Engineer: What surface does this nanobody cover? Its target is a helix-turn-helix domain-containing protein from Corynebacterium, or possibly one domain of it.

Target sequence: MKGVSNLKLVDHAEPIAVKSSVAASLIGIAPQTLNNWRVQGKGPKYASVGANLVVYRIADIEAWLDEHVVGGEKP

Starting nanobody: QVQLQESGGGLVQAGGSLRLSCAASGSTSSILFMGWYRQAPGKEREQVAGIFRRGGTTYADSVKGRFTISRDNDTVYLQMNSLKPEDTAVYYCAAFVENPDDPYDLKEYWGQGTQVTVSS

The predicted pose of the binder on its target:
């Protein structure tokens, strides 16, 4: 099984995943910071796709942000 | 395709407040995230705040406790309180949208920007 040809980025109920640079933009950090977090075992969950692509599911980014809310209401 | 219309910028004294609005139109059901970004002269554009379709929010450390992002349908608001001269910048609304042509990238749509100037 190579690539994600059967995974669709559409408005269905399927989880949407984005590449690391997009994930960094959504979180509001530099791409290198997110890269460093992966090396350190920090940050949102991610998956490897093939040899060289790291992706983050939008739901996992949101879950990680919820865990790190400062000053907000508890979910 | 998504169009963004920003409003609410202007000149305000330090300590004051402004409320920015960004109305999205077009294919808005595909928007996964909307955010405010700013760019001051000679600086890189930075994220100020954002809101996910499911309601999760993110804030730059420099604005936490002073700025609040919220959404009403396809309009996103940024309430900016306790404004400081360093908040002076052009503020851009952005929408990140599903991209059927690249499964792991999002299409970005940007407003034209609105000037916020905070005088001391």
């Amino acid at each position: 099984m190579k690539g994600v040809s059967n995974l669709k980025l559409v408005d269905h109920a399927e989880p949407i995943a984005v590449k690391s640079s997009v994930a960094a933009s959504l979180i509001g950090i530099a791409p290198q910071t997110l890269n460093n977090w992966r090396v350190q075992g920090k940050g949102p969950k991610y998956a490897s796709v093939g040899a060289n692509l790291v992706v983050y599911r939008i739901a996992d980014i949101e879950a990680w942000l919820d865990e790190h809310v400062v000053g907000g209401e508890k979910p | 395709q998504v169009q963004l219309q920003e409003s609410g910028g202007g000149l305000v004294q330090a300590g004051g407040s402004l409320r920015l609005s960004c109305a999205a139109s077009g294919s808005t059901s595909s928007i996964l995230f909307m955010g405010w970004y700013r760019q001051a002269p000679g600086k890189e554009r930075e994220q100020v705040a954002g809101i996910f379709r499911r309601g999760g929010t993110t804030y730059a450390d420099s604005v936490k406790g002073r700025f609040t992002i919220s959404r009403d349908n396809d309009t996103v608001y940024l309430q900016m309180n306790s404004l400081k001269p360093e908040d002076t910048a052009v503020y851009y609304c952005a929408a990140f949208v599903e991209n059927p042509d690249d499964p792991y990238d999002l299409k970005e749509y940007w407003g034209q920007g609105t000037q916020v100037t905070v005088s001391s």

Analyst: It covers a largely hydrophobic surface. The target's helices contribute V22, L26, I27, I58, I61 and L65, along with the acidic E62. Its strands contribute A17, V18, K19, L53 and V55, and a loop adds I16. Numbering is sequential along each chain and follows no antibody scheme. Every structure and outcome here is computed, and none is measured.

Engineer: Each design is compared with the parent sequence, meaning the best so far. Take F52→N in CDR2, where the phenylalanine rests against target L26, I58, I61, E62 and L65. Is that an upgrade or a downgrade?

Analyst: A large predicted downgrade, so F52 stays. The binder can no longer be placed on the target with confidence. A small, polar asparagine probably cannot fill the hydrophobic space that the ring occupies.

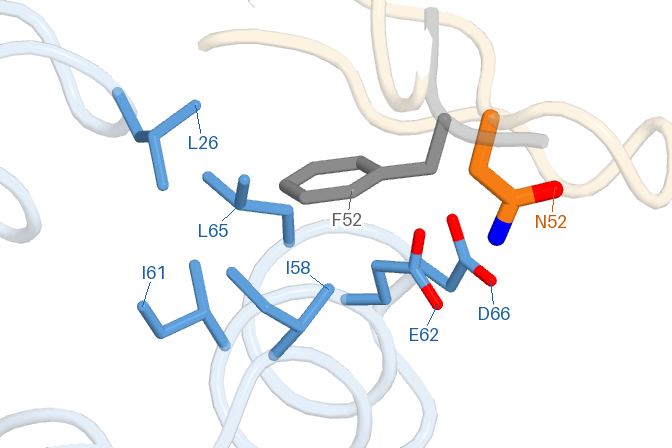
F52→N among target L26, I58, I61, E62 and L65, with the old side chain gray, the new one orange and target residues blue. In every panel, a dashed line is a polar contact in that particular model; a bond that most other predictions lack is treated as absent in the text.

Engineer: Another design combines R54→Y, Y104→N and L106→Y. In CDR2, R54 grazes target E62. In CDR3, Y104 contacts target A17, V18, L53 and V55 and pairs backbones with K19, while L106 meets target V18, V22 and L26. Does the combination compromise binding?

Analyst: Yes, severely in the prediction, and it is dropped. No reliable bound arrangement emerges. Disturbing two hydrophobic contact sites is a plausible cause, but no single mutation can be blamed.

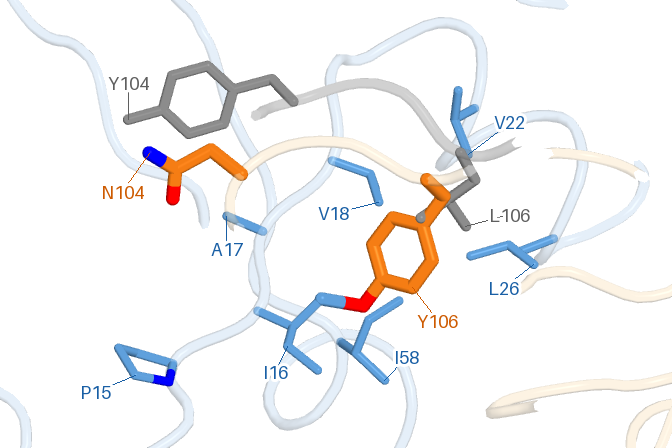
Y104→N and L106→Y near target I16, A17, V18, V22 and L26.

Engineer: Does R54→K alone, at that glancing contact with target E62, leave affinity intact?

Analyst: Yes, predicted affinity is intact, and without a gain the parent sequence stands. Lysine also only brushes E62, so exchanging one long, positive side chain for another probably changes little.

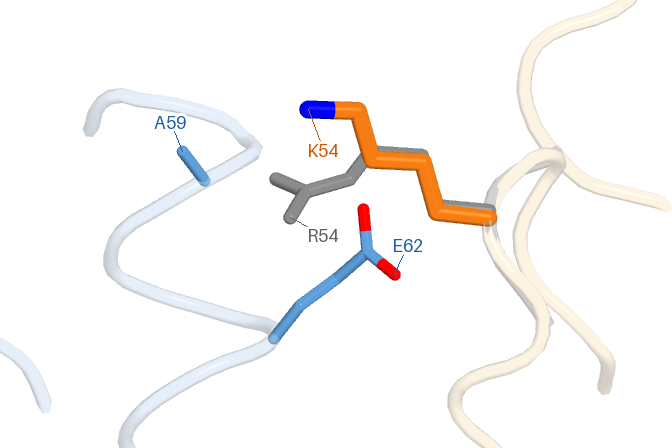
R54→K beside target A59 and E62.

Engineer: G56, also in CDR2, hardly reaches target E62. Is G56→A a gain or a loss, in your view?

Analyst: A large predicted gain, and this becomes the parent sequence. Alanine nestles against target E62 and L65. The backbone of binder R54 gains a hydrogen bond to E62, while framework Q47 loses its packing against target G28. The added methyl group likely fills a small gap and may steady the loop against the helix.

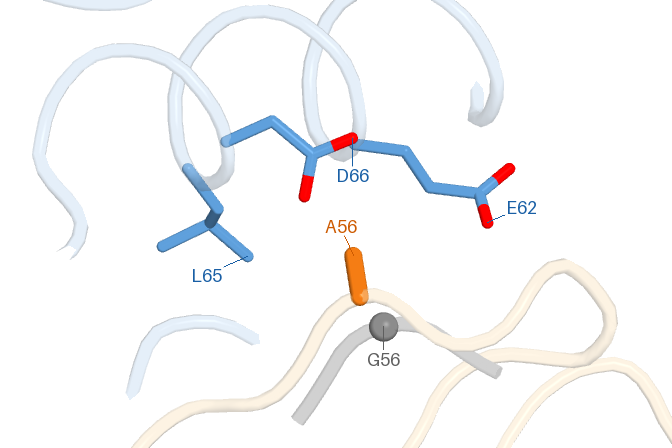
G56→A beside target E62, L65 and D66.

Engineer: Y104→Q replaces the ring lying across target A17, V18, L53 and V55. Upgrade or downgrade?

Analyst: A downgrade, as modelled, so tyrosine remains. Glutamine preserves the backbone hydrogen bond with target K19 and still reaches L53 and V55, but loses A17 and V18. A narrower, polar side chain seems to cover these strands less well.

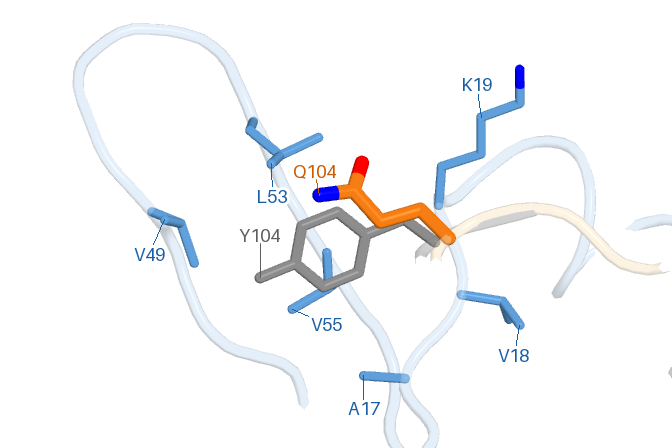
Y104→Q among target A17, V18, K19, L53 and V55.

Engineer: Binder R54 now leans on target E62 and bonds to it through its backbone. Does R54→H compromise binding?

Analyst: No, it is predicted to match the parent sequence, which is retained. Histidine keeps those contacts and adds a hydrogen bond to E62, as does the backbone of binder A56. Binder Q47 also regains its packing against target G28. The extra contacts bring no evident benefit.

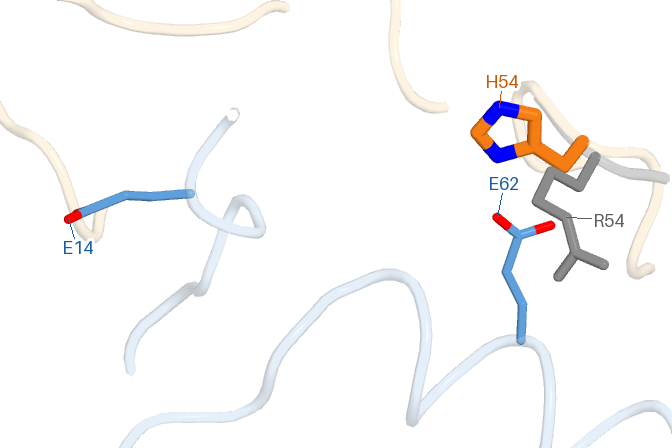
R54→H with target E14 and E62.

Engineer: L106→I changes the branching of the side chain touching target V18, V22 and L26. Is affinity left intact?

Analyst: No, predicted affinity drops sharply, and leucine is kept. Isoleucine holds only V22. Although equally hydrophobic, it branches nearer the backbone, which probably puts its bulk where it cannot span the patch.

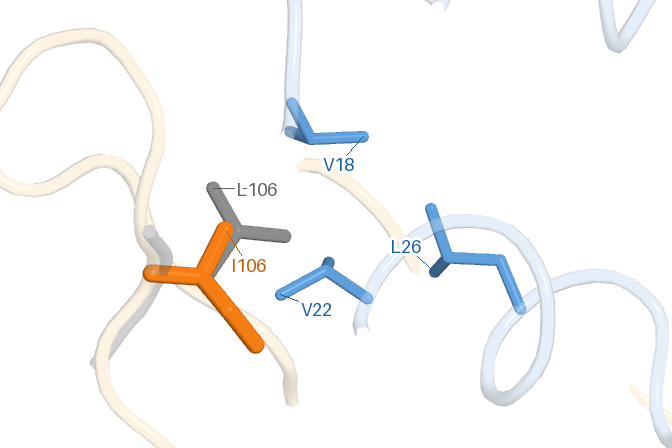
L106→I against target V18, V22 and L26.

Engineer: In CDR1, F33 sits against target L26. Would you call F33→Y a gain or a loss?

Analyst: A loss, going by the prediction, so it is not carried forward. Tyrosine still touches L26, but binder Q47 loses its hydrogen bond to the backbone of target S25. The added hydroxyl may be awkward to accommodate without a bonding partner on the target.

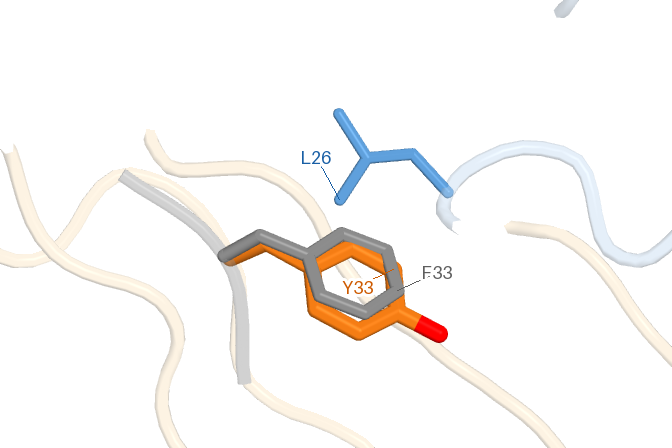
F33→Y beside target L26.

Engineer: R54→G removes the side chain that leans on target E62. Is this design an upgrade or a downgrade?

Analyst: A predicted upgrade, making it the new parent sequence. Position 54 gives up its packing, but the backbones of binder G54, G55 and A56 now all hydrogen-bond to E62. Glycine's flexibility probably lets the loop curl around the acidic group.

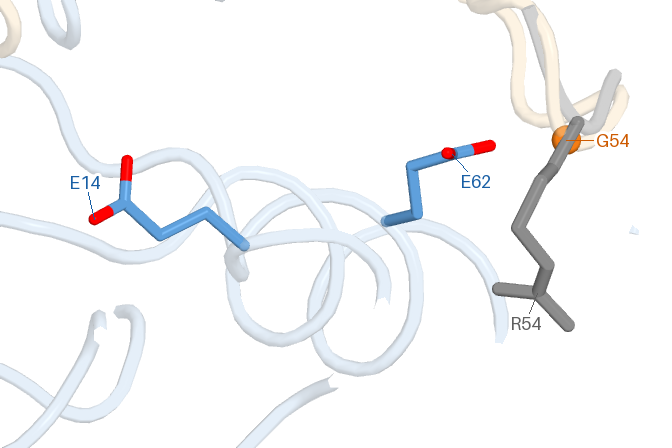
R54→G with target E14 and E62.

Engineer: Now L32→M, T58→V and E98→Y come together. L32 in CDR1 and E98 in CDR3 both touch target I16, and T58 in CDR2 hydrogen-bonds to the backbone of target I27. Do they compromise binding?

Analyst: No, predicted binding improves, and all three enter the parent sequence. M32 and Y98 still contact I16, while V58 trades the hydrogen bond for packing against target I27 and L65. Binder Y104 picks up target V49, and binder Q47 loses its bond to target S25. A better hydrophobic match is a likely reason, though each mutation's share is unknown.

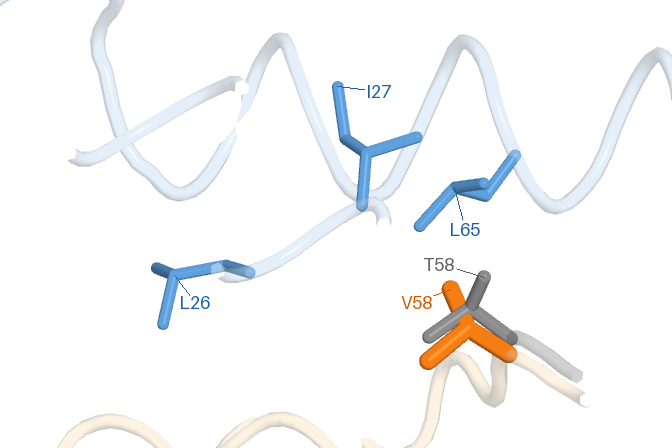
T58→V among target L26, I27 and L65.

Engineer: In this parent sequence, L106 still spans target V18, V22 and L26. Does L106→I leave affinity intact here?

Analyst: No, computed affinity falls, so leucine stays. Isoleucine again touches only V22. Binder V58 loses target L65, and binder Y104 loses target V49 while gaining packing against K19. A setback in both backgrounds suggests that isoleucine's shape suits this site poorly.

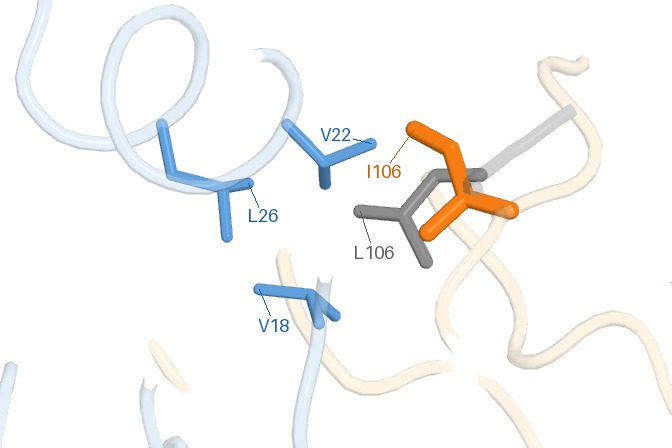
L106→I with target V18, V22 and L26.

Engineer: V58→Y enlarges the residue lying against target I27 and L65. Gain or loss?

Analyst: Seemingly a loss, as computed, and valine is retained. Tyrosine contacts target I27 and G28 but leaves L65, although binder Q47 gains a hydrogen bond to the G28 backbone. The ring may be too large to settle where valine does.

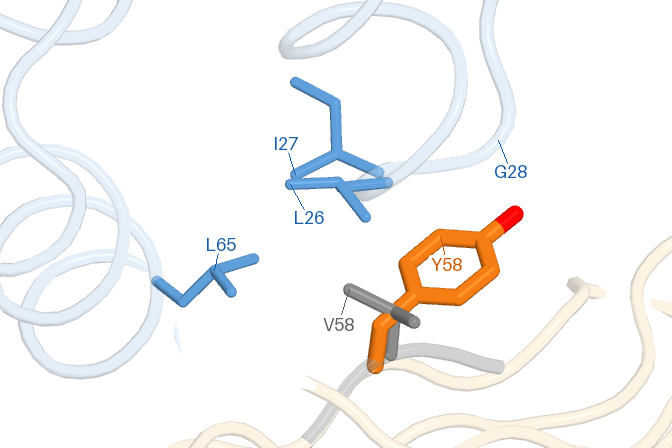
V58→Y among target L26, I27, G28 and L65.

Engineer: F33→W puts a larger ring where phenylalanine meets target L26. Upgrade or downgrade?

Analyst: Neither; the prediction is a sideways move, so F33 stays. Tryptophan touches L26 and hydrogen-bonds to its backbone, while binder Q47 shifts its bonding from that backbone to those of target S25 and G28. The rearrangement may roughly balance out, and it suggests that size alone is not tyrosine's problem at position 33.

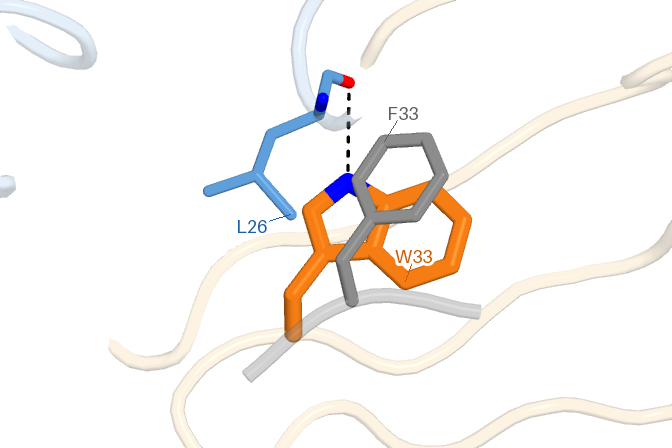
F33→W beside target L26.

Engineer: P103 in CDR3 only skims target A17. Does P103→R compromise binding?

Analyst: No, modelled binding matches that of the parent sequence, which stands. Arginine forms a salt bridge with target E14. The cost of pulling charges from water and restraining a long side chain may offset the attraction.

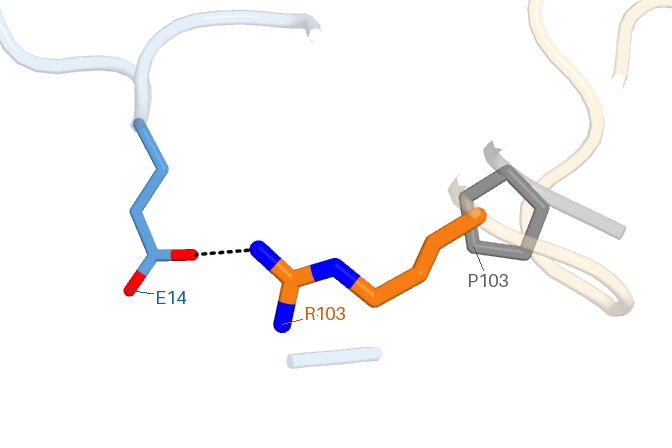
P103→R near target E14.

Engineer: L106→G removes the side chain that meets target V18, V22 and L26. Does affinity stay intact?

Analyst: No, it is expected to drop, and the mutation is set aside. Glycine makes no lasting contact with the target. Binder M32 now reaches target V18 and I58, and binder D105 rests against target K19, but these apparently cannot replace the leucine.

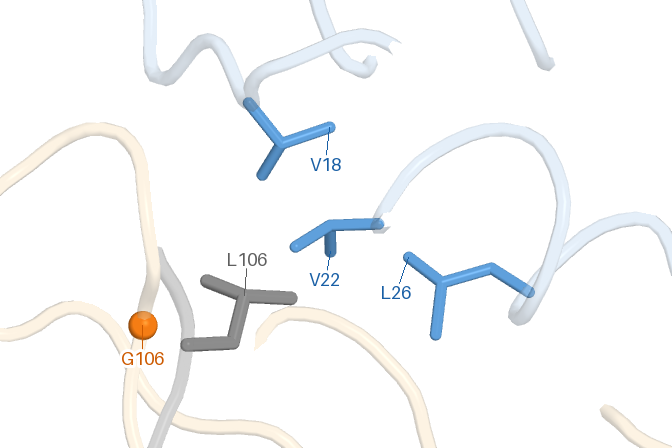
L106→G with target V18, V22 and L26.

Engineer: G54 holds target E62 through its backbone alone. Is G54→I a gain or a loss?

Analyst: A predicted loss, so glycine remains. Isoleucine keeps the hydrogen bond and adds packing against E62, so the contacts do not explain the result. A side chain branched close to the backbone may strain a turn that glycine adopts easily.

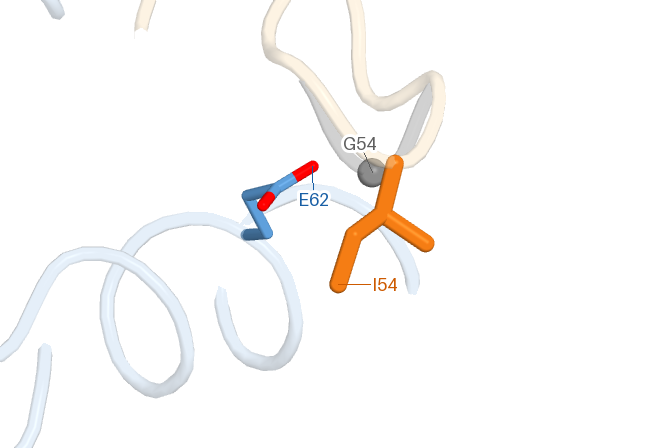
G54→I beside target E62, with the old binder laid onto the new pose.

Engineer: Y104→F takes the hydroxyl off the ring covering target A17, V18, V49, L53 and V55. Is that an upgrade or a downgrade?

Analyst: Neither, by prediction, and tyrosine is kept. Phenylalanine loses V49 but retains the rest, including the backbone bond with target K19. Set beside the glutamine result, this suggests that the ring matters more than its hydroxyl.

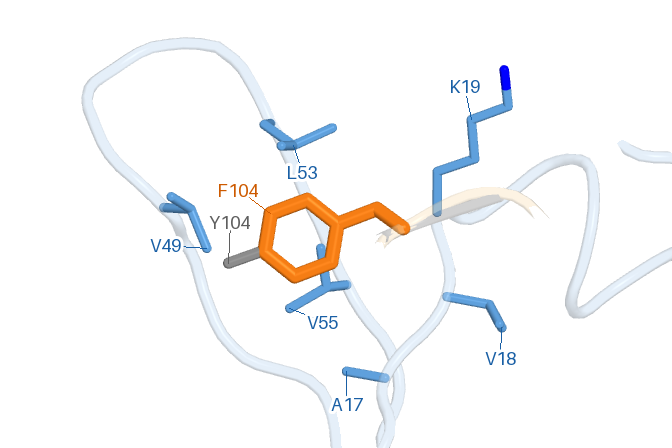
Y104→F among target A17, V18, K19, V49, L53 and V55.

Engineer: Y98→F makes the same change at the contact with target I16. Does it compromise binding?

Analyst: No, predicted binding is about equal, and the parent sequence is unchanged. Phenylalanine also lies against I16, so the hydroxyl appears dispensable.

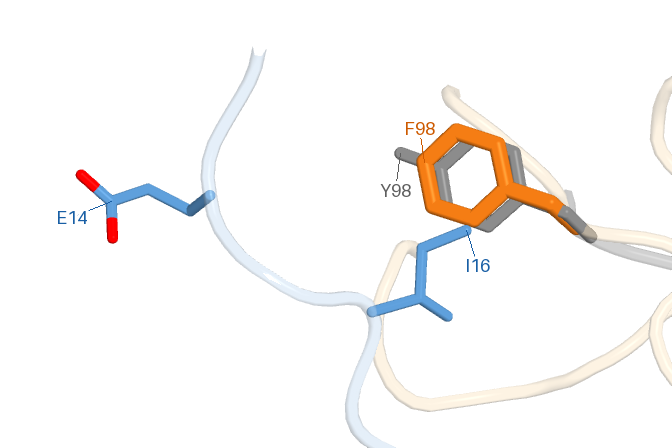
Y98→F near target E14 and I16.

Engineer: L106→F puts a ring in place of the leucine on target V18, V22 and L26. Is affinity intact?

Analyst: Yes, computed affinity holds, though with no gain leucine stays. Phenylalanine keeps target V18 and L26, loses V22 and adds I16 and I58, while binder D105 gains packing against target K19. It seems to offer another way of filling the same hydrophobic region.

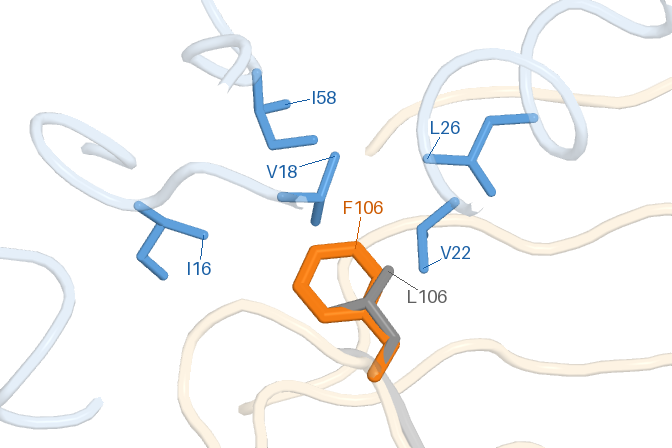
L106→F among target I16, V18, V22, L26 and I58, with the old binder laid onto the new pose.

Engineer: Which design is best overall?

Analyst: The one carrying L32→M, R54→G, G56→A, T58→V and E98→Y. It is predicted to bind far better than the starting nanobody, and its interface is modelled with confidence.

Final sequence: QVQLQESGGGLVQAGGSLRLSCAASGSTSSIMFMGWYRQAPGKEREQVAGIFRGGATVYADSVKGRFTISRDNDTVYLQMNSLKPEDTAVYYCAAFVYNPDDPYDLKEYWGQGTQVTVSS

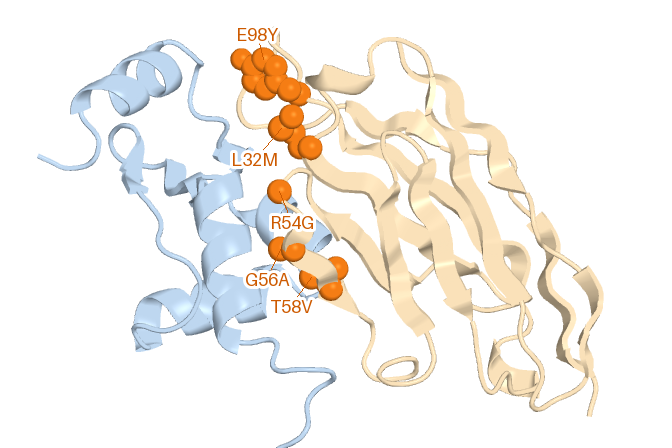
The whole final complex, with the target pale blue, the binder pale orange and the side chains that differ from the start as orange spheres.

Engineer: What does this target want from a binder?

Analyst: The predictions favor well-fitted hydrophobic side chains at three main binder positions: phenylalanine at 52 against the helices, tyrosine or phenylalanine at 104 across the strands, and leucine or phenylalanine at 106 over target V18 and L26. In CDR2 they favor small residues, with glycine at 54 and alanine at 56 in a loop whose backbone bonds to target E62.

Around that core, phenylalanine or tryptophan at 33 covers target L26. Methionine at 32 and an aromatic at 98, both on target I16, are favored as a group with valine at 58, on target I27 and L65. Binder Q47 bonds to the target's backbone and binder D105 forms a salt bridge with target K19, though neither binder residue is varied here.

The predictions argue against asparagine at 52, glutamine at 104, isoleucine or glycine at 106, isoleucine at 54, and tyrosine at 33 or 58. They tend to reward a close fit in shape, and an extra hydrogen bond or salt bridge does not by itself promise a gain.